Engineer: This site on bacterial aspartate dehydrogenase mixes exposed hydrophobic side chains with charged ones, so an antibody must cover greasy surface without stranding charges away from water.

The target is: MTTTKLFKKKIPEQTYDKASQKPVIKASICNGEQIAGFKDLHTGKIEEVMLIKGPADLERFKKMYGIEDEIGKEY

The starting Fv is: VH: QVQLVQSGAEVKKPGASVKVSCKAFGYTSNVYYIHWVRQAPGQGLEWVGWIFFLFDQTRYAQKFQGRVTMTRDTSISTAYMELSRLRSDDTAVYYCARTPGPTNPKHISWGQGTMVTVSS VL: DIQMTQSPSSVSASVGDRVTIACQASQYISDNINWYQQRPGKAPQLLIYKISNLGSGVPSRFSGSGSGTDFTLTINSLQPEDFATYYCQQNRILSSTFGGGTKLEIK

Backbone model:
Amino acid sequence: MTTTKLFKKKIPEQTYDKASQKPVIKASICNGEQIAGFKDLHTGKIEEVMLIKGPADLERFKKMYGIEDEIGKEY
Amino acid sequence: QVQLVQSGAEVKKPGASVKVSCKAFGYTSNVYYIHWVRQAPGQGLEWVGWIFFLFDQTRYAQKFQGRVTMTRDTSISTAYMELSRLRSDDTAVYYCARTPGPTNPKHISWGQGTMVTVSS
Amino acid sequence: DIQMTQSPSSVSASVGDRVTIACQASQYISDNINWYQQRPGKAPQLLIYKISNLGSGVPSRFSGSGSGTDFTLTINSLQPEDFATYYCQQNRILSSTFGGGTKLEIK
Repeated sequence: MTTTKLFKKKIPEQTYDKASQKPVIKASICNGEQIAGFKDLHTGKIEEVMLIKGPADLERFKKMYGIEDEIGKEY
Repeated sequence: QVQLVQSGAEVKKPGASVKVSCKAFGYTSNVYYIHWVRQAPGQGLEWVGWIFFLFDQTRYAQKFQGRVTMTRDTSISTAYMELSRLRSDDTAVYYCARTPGPTNPKHISWGQGTMVTVSS
Repeated sequence: DIQMTQSPSSVSASVGDRVTIACQASQYISDNINWYQQRPGKAPQLLIYKISNLGSGVPSRFSGSGSGTDFTLTINSLQPEDFATYYCQQNRILSSTFGGGTKLEIK
């Protein structure tokens, strides 16, 4: 029997369809909070992923999806 | 695709606490929100709060601030809602629901509900 | 917080009828309005999200419309399986509120 090994928390890797989607921040939520997600390039619809309360959450989102570039805001 | 299975019915006395579990099956990732919604007998739906499953970020309805705690254990794909200082008007079916994002309910999945009865 | 006033509280209709259910928000909610169907003893199911988008597998006889604070759910050509309770929901990020519900009874 192996005991469950405790690891330092690692941000799990995720993927998105770079051919049909781009990362975006919905900045319409006032109070310093925003929503990160992916915009469908054909329909313009945004699939929401997570709340962004500050720079640390934004870095977590970028690392989860391997995003190195700045993410555009939409209002 | 995702199925949510909740813990069984609970009977509690006023002043006690209850902890309801919600286990996810048919996984894709830990990147999702678990909402808790309750429904008193013969009444409408009432949102209690949500937890972002990956990072343990929470939001609670004002009515429940100070009495509710939402937690999760990613190793067993299980979210929890604990409600303290129970009173008779907390008697309700408590549902969990999963959404991929914080405000868009597309692809929402619901648990079967957990009846919590608070009586003396 | 945002109050959602739903009307009517109940309605009786016949198979084939058109039914309209209204929901009014106490303040502007943008497009953050969703509609759910709930059968007795069952969890709610999503019908409409973001004003007018059909949920997965939802028949096209369901439609949603509205803007500002006034929103409607319409069921065209009512079917026997549509006998249920319907809820509107606002879901702005920091809170969520449901309407009081509308029980649809088949004559």

How do we compare variants?

Analyst: Each step is judged against the template, the best design so far. All structures and binding effects here are computed, not measured. H: and L: mark the antibody's heavy and light chains, each numbered sequentially; unprefixed residues are the target's.

Engineer: What comes of H:tyrosine 33 to leucine with H:threonine 103 to serine?

Analyst: The pair is predicted to impair binding severely. In the template, H:Tyr33 of CDR-H1 rests on Met50 and hydrogen-bonds to the Leu51 backbone, while H:Thr103 of CDR-H3 bonds to Glu48. Leucine lacks tyrosine's hydroxyl, but the variant has no reliable pose, and neither replacement can be blamed alone.

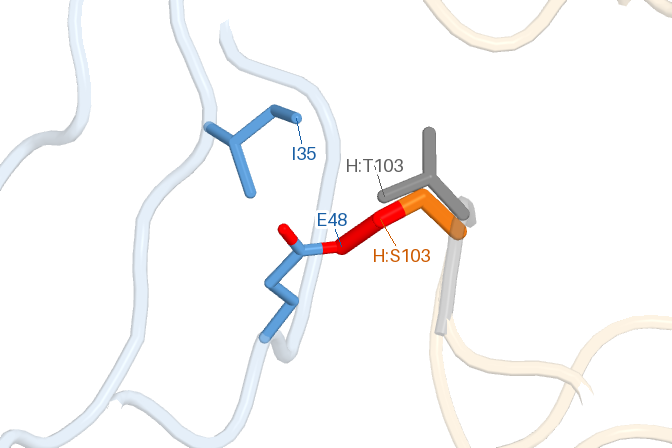
H:threonine 103 to serine near Ile35 and Glu48, with the old side chain gray, the new orange and target residues blue. Only one of the repeated predictions is pictured each time, with dashes for its possible hydrogen bonds; the text counts only contacts that most of the models share.

Engineer: And H:leucine 54 to histidine, in CDR-H2?

Analyst: This is predicted to improve binding, and it becomes the template. Leucine lies against Pro12 and Met64, whereas histidine hydrogen-bonds to Glu13. A polar ring may better suit this acidic spot on a target loop.

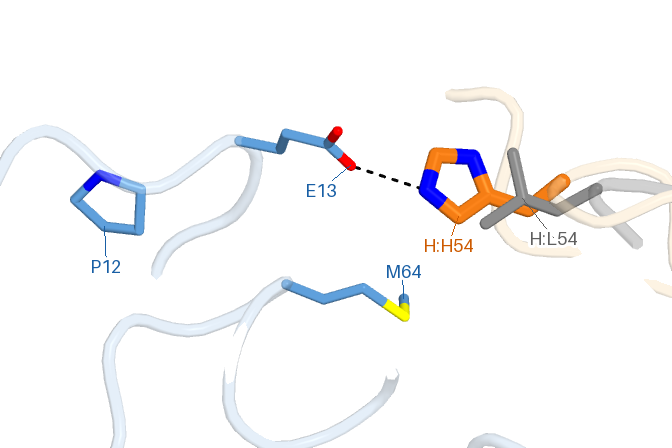
H:leucine 54 to histidine, with Pro12, Glu13 and Met64.

Engineer: What about L:isoleucine 93 to valine, in CDR-L3?

Analyst: Predicted binding is essentially unchanged, so isoleucine stays. It sits against Ile35 and Leu51, while valine, one carbon smaller, holds no lasting contact. That packing seems dispensable here.

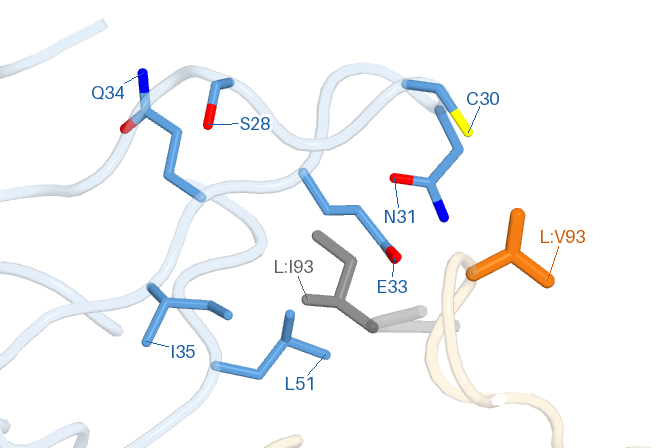
L:isoleucine 93 to valine, with target residues including Ile35 and Leu51.

Engineer: How does H:valine 31 to glutamate fare alongside L:leucine 94 to phenylalanine?

Analyst: Together they are predicted to impair binding greatly. H:Val31 of CDR-H1 nestles against Gln14 and Met64, while L:Leu94 has no stable partner. A charge beside methionine could be costly, but the variant cannot be placed with confidence, and either replacement might be responsible.

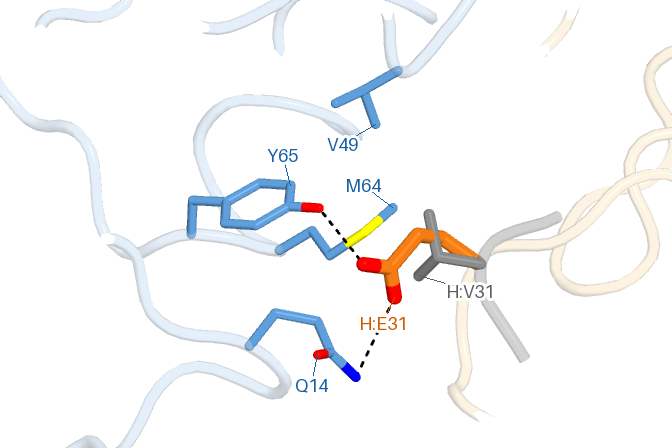
H:valine 31 to glutamate, with Gln14, Val49, Met64 and Tyr65.

Engineer: And L:leucine 94 to isoleucine alone?

Analyst: It is predicted to leave binding about level, and the template stands. Moving the side chain's branch brings this previously unengaged CDR-L3 residue only a glancing contact with Leu51.

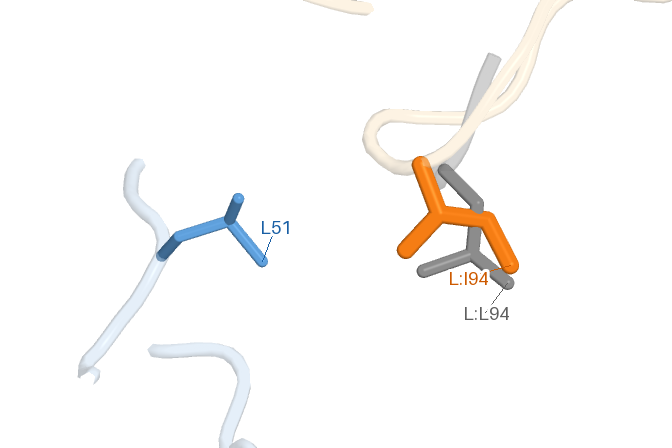
L:leucine 94 to isoleucine near Leu51, with the old binder overlaid on the new pose.

Engineer: What does H:asparagine 104 to arginine do in CDR-H3?

Analyst: That replacement is predicted to impair binding. Asparagine has no persistent contact in this template, and arginine merely grazes Ile46, Glu47 and Glu48. It forms no salt bridge, so it may add bulk and charge with little return.

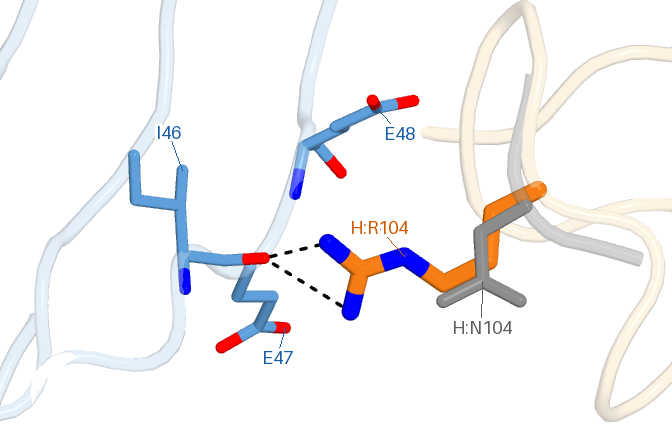
H:asparagine 104 to arginine, with Ile46, Glu47 and Glu48.

Engineer: Suppose H:arginine 59 to proline comes with H:glycine 101 to asparagine?

Analyst: This step is predicted to impair binding sharply. H:Arg59 of CDR-H2 gives up its salt bridge to Glu33, leaving proline to brush Leu51, while the new asparagine skims Glu47 and Val49. Hydrogen bonds gained elsewhere, to Gln14, Glu47 and Glu48, do not compensate. The lost charge pair is a plausible cause, though both replacements also restrict the backbone.

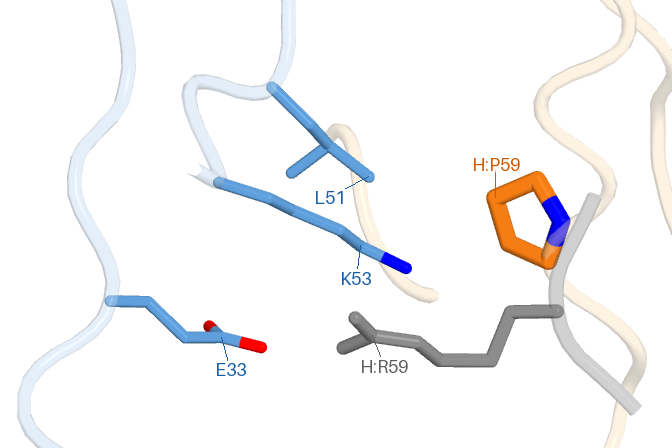
H:arginine 59 to proline, with Glu33, Leu51 and Lys53.

Engineer: What about H:proline 102 to arginine?

Analyst: It is predicted to impair binding heavily. Proline rests on Val49; arginine instead lies along Glu48 and forms a salt bridge. Nearby packing rearranges, with L:Ile93 leaving Ile35. Proline's rigid ring may shape CDR-H3 in a way that outweighs a new charge pair.

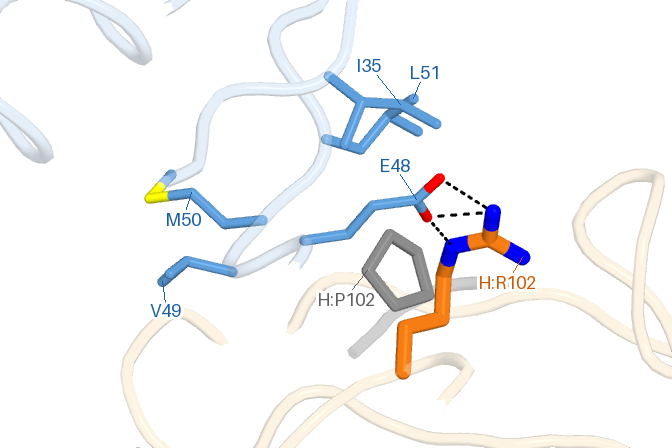
H:proline 102 to arginine, with Ile35 and Glu48 through Leu51.

Engineer: And H:glutamine 57 to asparagine, in CDR-H2?

Analyst: Shortening it is predicted to impair binding. Glutamine hydrogen-bonds to the target's helical Asp57, whereas asparagine scarcely reaches Asp57 or Arg60. H:Val31 also loses Met64. The amide probably needs the extra methylene to meet its partner.

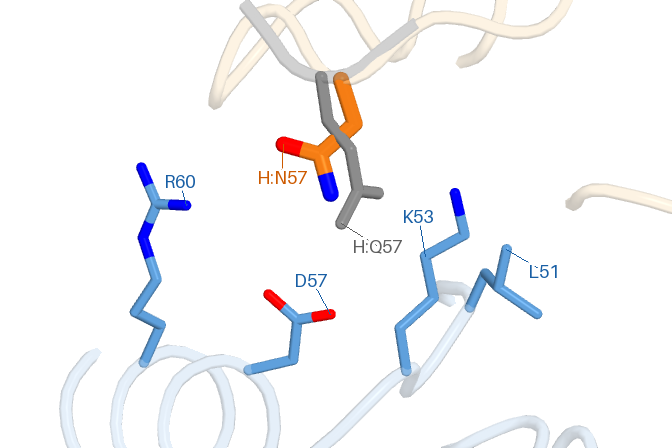
H:glutamine 57 to asparagine, with target Leu51, Lys53, Asp57 and Arg60.

Engineer: How does L:isoleucine 93 to leucine compare?

Analyst: The isomer is predicted to impair binding. It trades packing on Ile35 and Leu51 for faint contact with Ser28, Asn31 and Glu33, while L:Leu94 takes up Leu51. Valine loses the same packing without penalty, so that loss alone does not explain this.

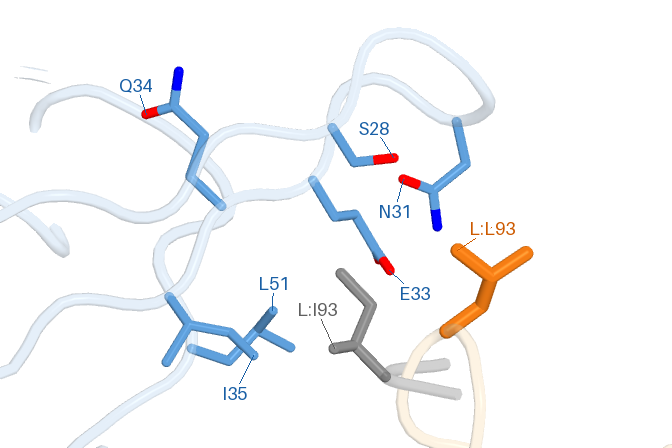
L:isoleucine 93 to leucine, with Ser28, Asn31, Glu33, Ile35 and Leu51.

Engineer: What follows from H:phenylalanine 52 to leucine, in CDR-H2?

Analyst: Binding is predicted to stay much the same, and phenylalanine is retained. Packing on Met50 dwindles to a touch, the pose shifts, and the hydrogen bonds to Glu13 and Asp57 disappear. The contacts do not explain why this costs so little.

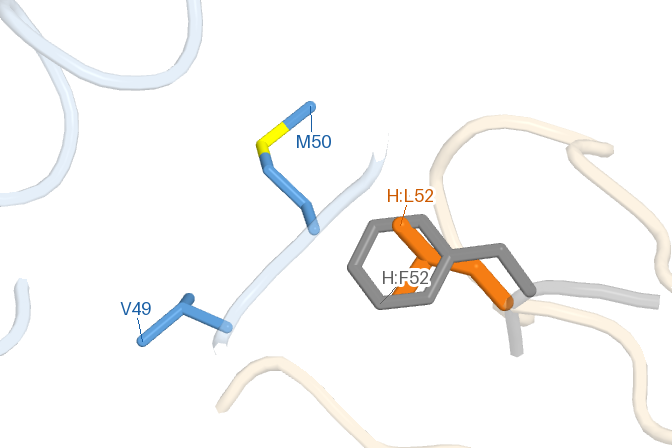
H:phenylalanine 52 to leucine, with Val49 and Met50.

Engineer: And H:aspartate 56 to glycine, in the same loop?

Analyst: This one is predicted to improve binding and joins the template. Neither residue holds a target contact, but H:His54 now also packs against Glu13. Glycine's flexibility, or the removal of a negative charge, may let the loop settle.

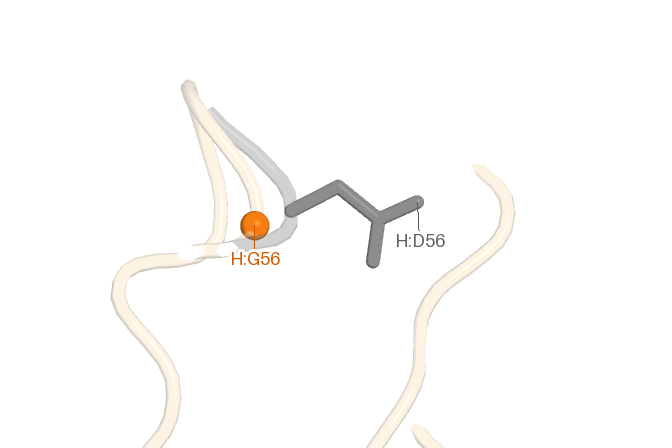
H:aspartate 56 to glycine, with no target residue close enough to draw.

Engineer: What about H:glycine 101 to leucine plus L:arginine 92 to serine?

Analyst: The combination is predicted to improve binding, and both carry forward. Leucine lies against Glu47, where glycine offers no side chain. H:Asn104 gains packing and a hydrogen bond there too, while H:Thr103 stops packing on Glu48. Either residue at L:92 only brushes Glu48. A closer fit around Glu47 may help, but the two contributions cannot be separated.

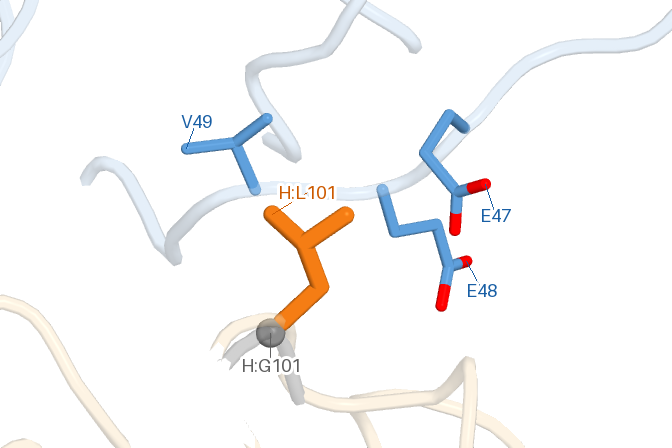
H:glycine 101 to leucine, with Glu47, Glu48 and Val49.

Engineer: On that template, what does L:isoleucine 93 to methionine do?

Analyst: It makes little predicted difference to binding, so isoleucine remains. Isoleucine now contacts Ile35, Glu48, Met50 and Leu51, and its backbone bonds to Glu48. Methionine just grazes Asn31 and Glu33, and H:Trp50 loses Leu51. L:Leu94 picks up Leu51, but it does so in the L:Leu93 variant too, leaving this tolerance unexplained.

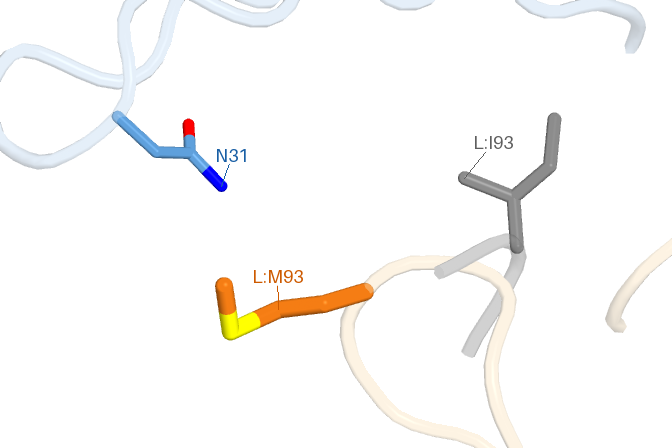
L:isoleucine 93 to methionine near Asn31, with the old binder overlaid on the new pose.

Engineer: And H:proline 102 to valine?

Analyst: Valine is predicted to impair binding. Both residues sit against Glu48 and Val49, so the contacts give no reason. Taken with the arginine variant, this suggests that proline's backbone constraint matters.

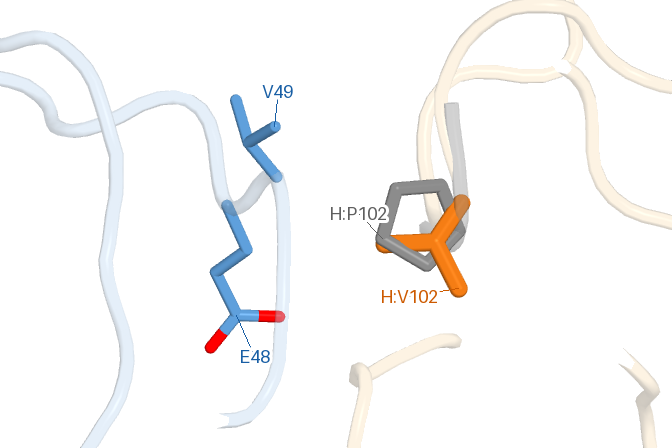
H:proline 102 to valine, with Glu48 and Val49.

Engineer: How about H:valine 31 to tryptophan with H:glutamine 57 to tryptophan?

Analyst: They are predicted to impair binding by a wide margin. H:Trp31 keeps Gln14 and Met64, adds Met50 and hydrogen-bonds to Tyr65. H:Trp57 leans on Met50 and Asp57 but forfeits glutamine's bonds to Asp57 and the Leu51 backbone. Meanwhile H:Phe52 loses both methionines, and H:His54 its bond to Glu13. One or both large rings may crowd out their neighbours.

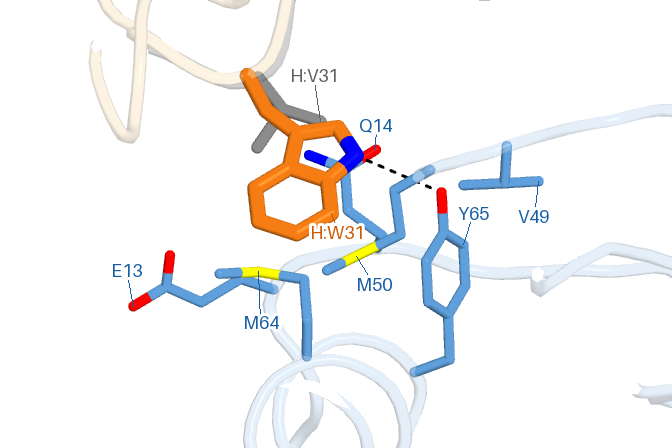
H:valine 31 to tryptophan, with target residues including Gln14, Met50, Met64 and Tyr65.

Engineer: And H:phenylalanine 52 to methionine with L:serine 92 to asparagine?

Analyst: This pairing is predicted to impair binding. Phenylalanine covers Met50 and Met64, whereas methionine hardly meets Met64. L:92 still only skims Glu48, and L:Leu94 loses Ile35. Reduced packing may contribute, but leucine is tolerated at H:52, so losing the ring is not a sufficient explanation.

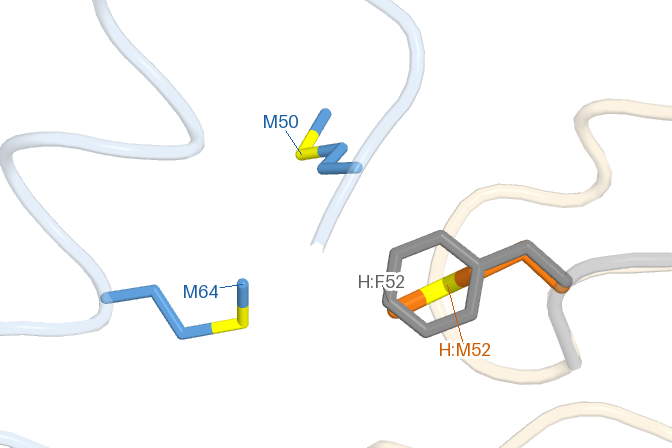
H:phenylalanine 52 to methionine, with Met50 and Met64.

Engineer: Which design comes out best overall?

Analyst: It combines H:leucine 54 to histidine, H:aspartate 56 to glycine, H:glycine 101 to leucine and L:arginine 92 to serine. Together these are predicted to improve binding greatly over the start, with a confidently modelled interface.

Its sequence is: VH: QVQLVQSGAEVKKPGASVKVSCKAFGYTSNVYYIHWVRQAPGQGLEWVGWIFFHFGQTRYAQKFQGRVTMTRDTSISTAYMELSRLRSDDTAVYYCARTPLPTNPKHISWGQGTMVTVSS VL: DIQMTQSPSSVSASVGDRVTIACQASQYISDNINWYQQRPGKAPQLLIYKISNLGSGVPSRFSGSGSGTDFTLTINSLQPEDFATYYCQQNSILSSTFGGGTKLEIK

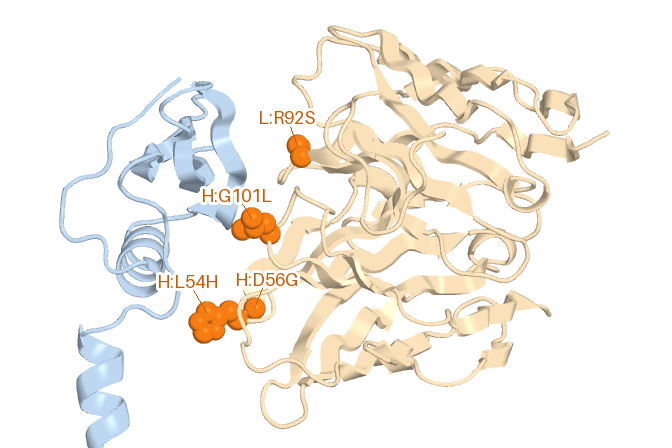
The final complex, with the target pale blue, the binder pale orange and side chains that differ from the start as orange spheres.

Engineer: So what does this target want from a binder?

Analyst: The predictions favor a hydrophobic centre with polar partners around it. H:Val31, H:Phe52 and H:Phe55 cover the patch formed by Met50 and Met64, while H:Trp50, L:Ile93 and L:Leu94 cover Leu51 and Ile35 between them. H:Tyr33 bonds to the Val49 backbone.

For the target's acids, they favor histidine at H:54 for Glu13, glutamine's reach at H:57 for Asp57, and probably a positive charge at H:59 for Glu33. H:Leu101 and H:Asn104 meet Glu47, and L:Asp31 pairs with Lys45. Loop shape seems to count too, with glycine preferred at H:56 and proline at H:102.

They disfavor arginine at H:102 or H:104 despite the nearby glutamates, a shorter amide at H:57, and tryptophans at H:31 and H:57 together. At L:93, valine and methionine are tolerated, but leucine is predicted to impair binding.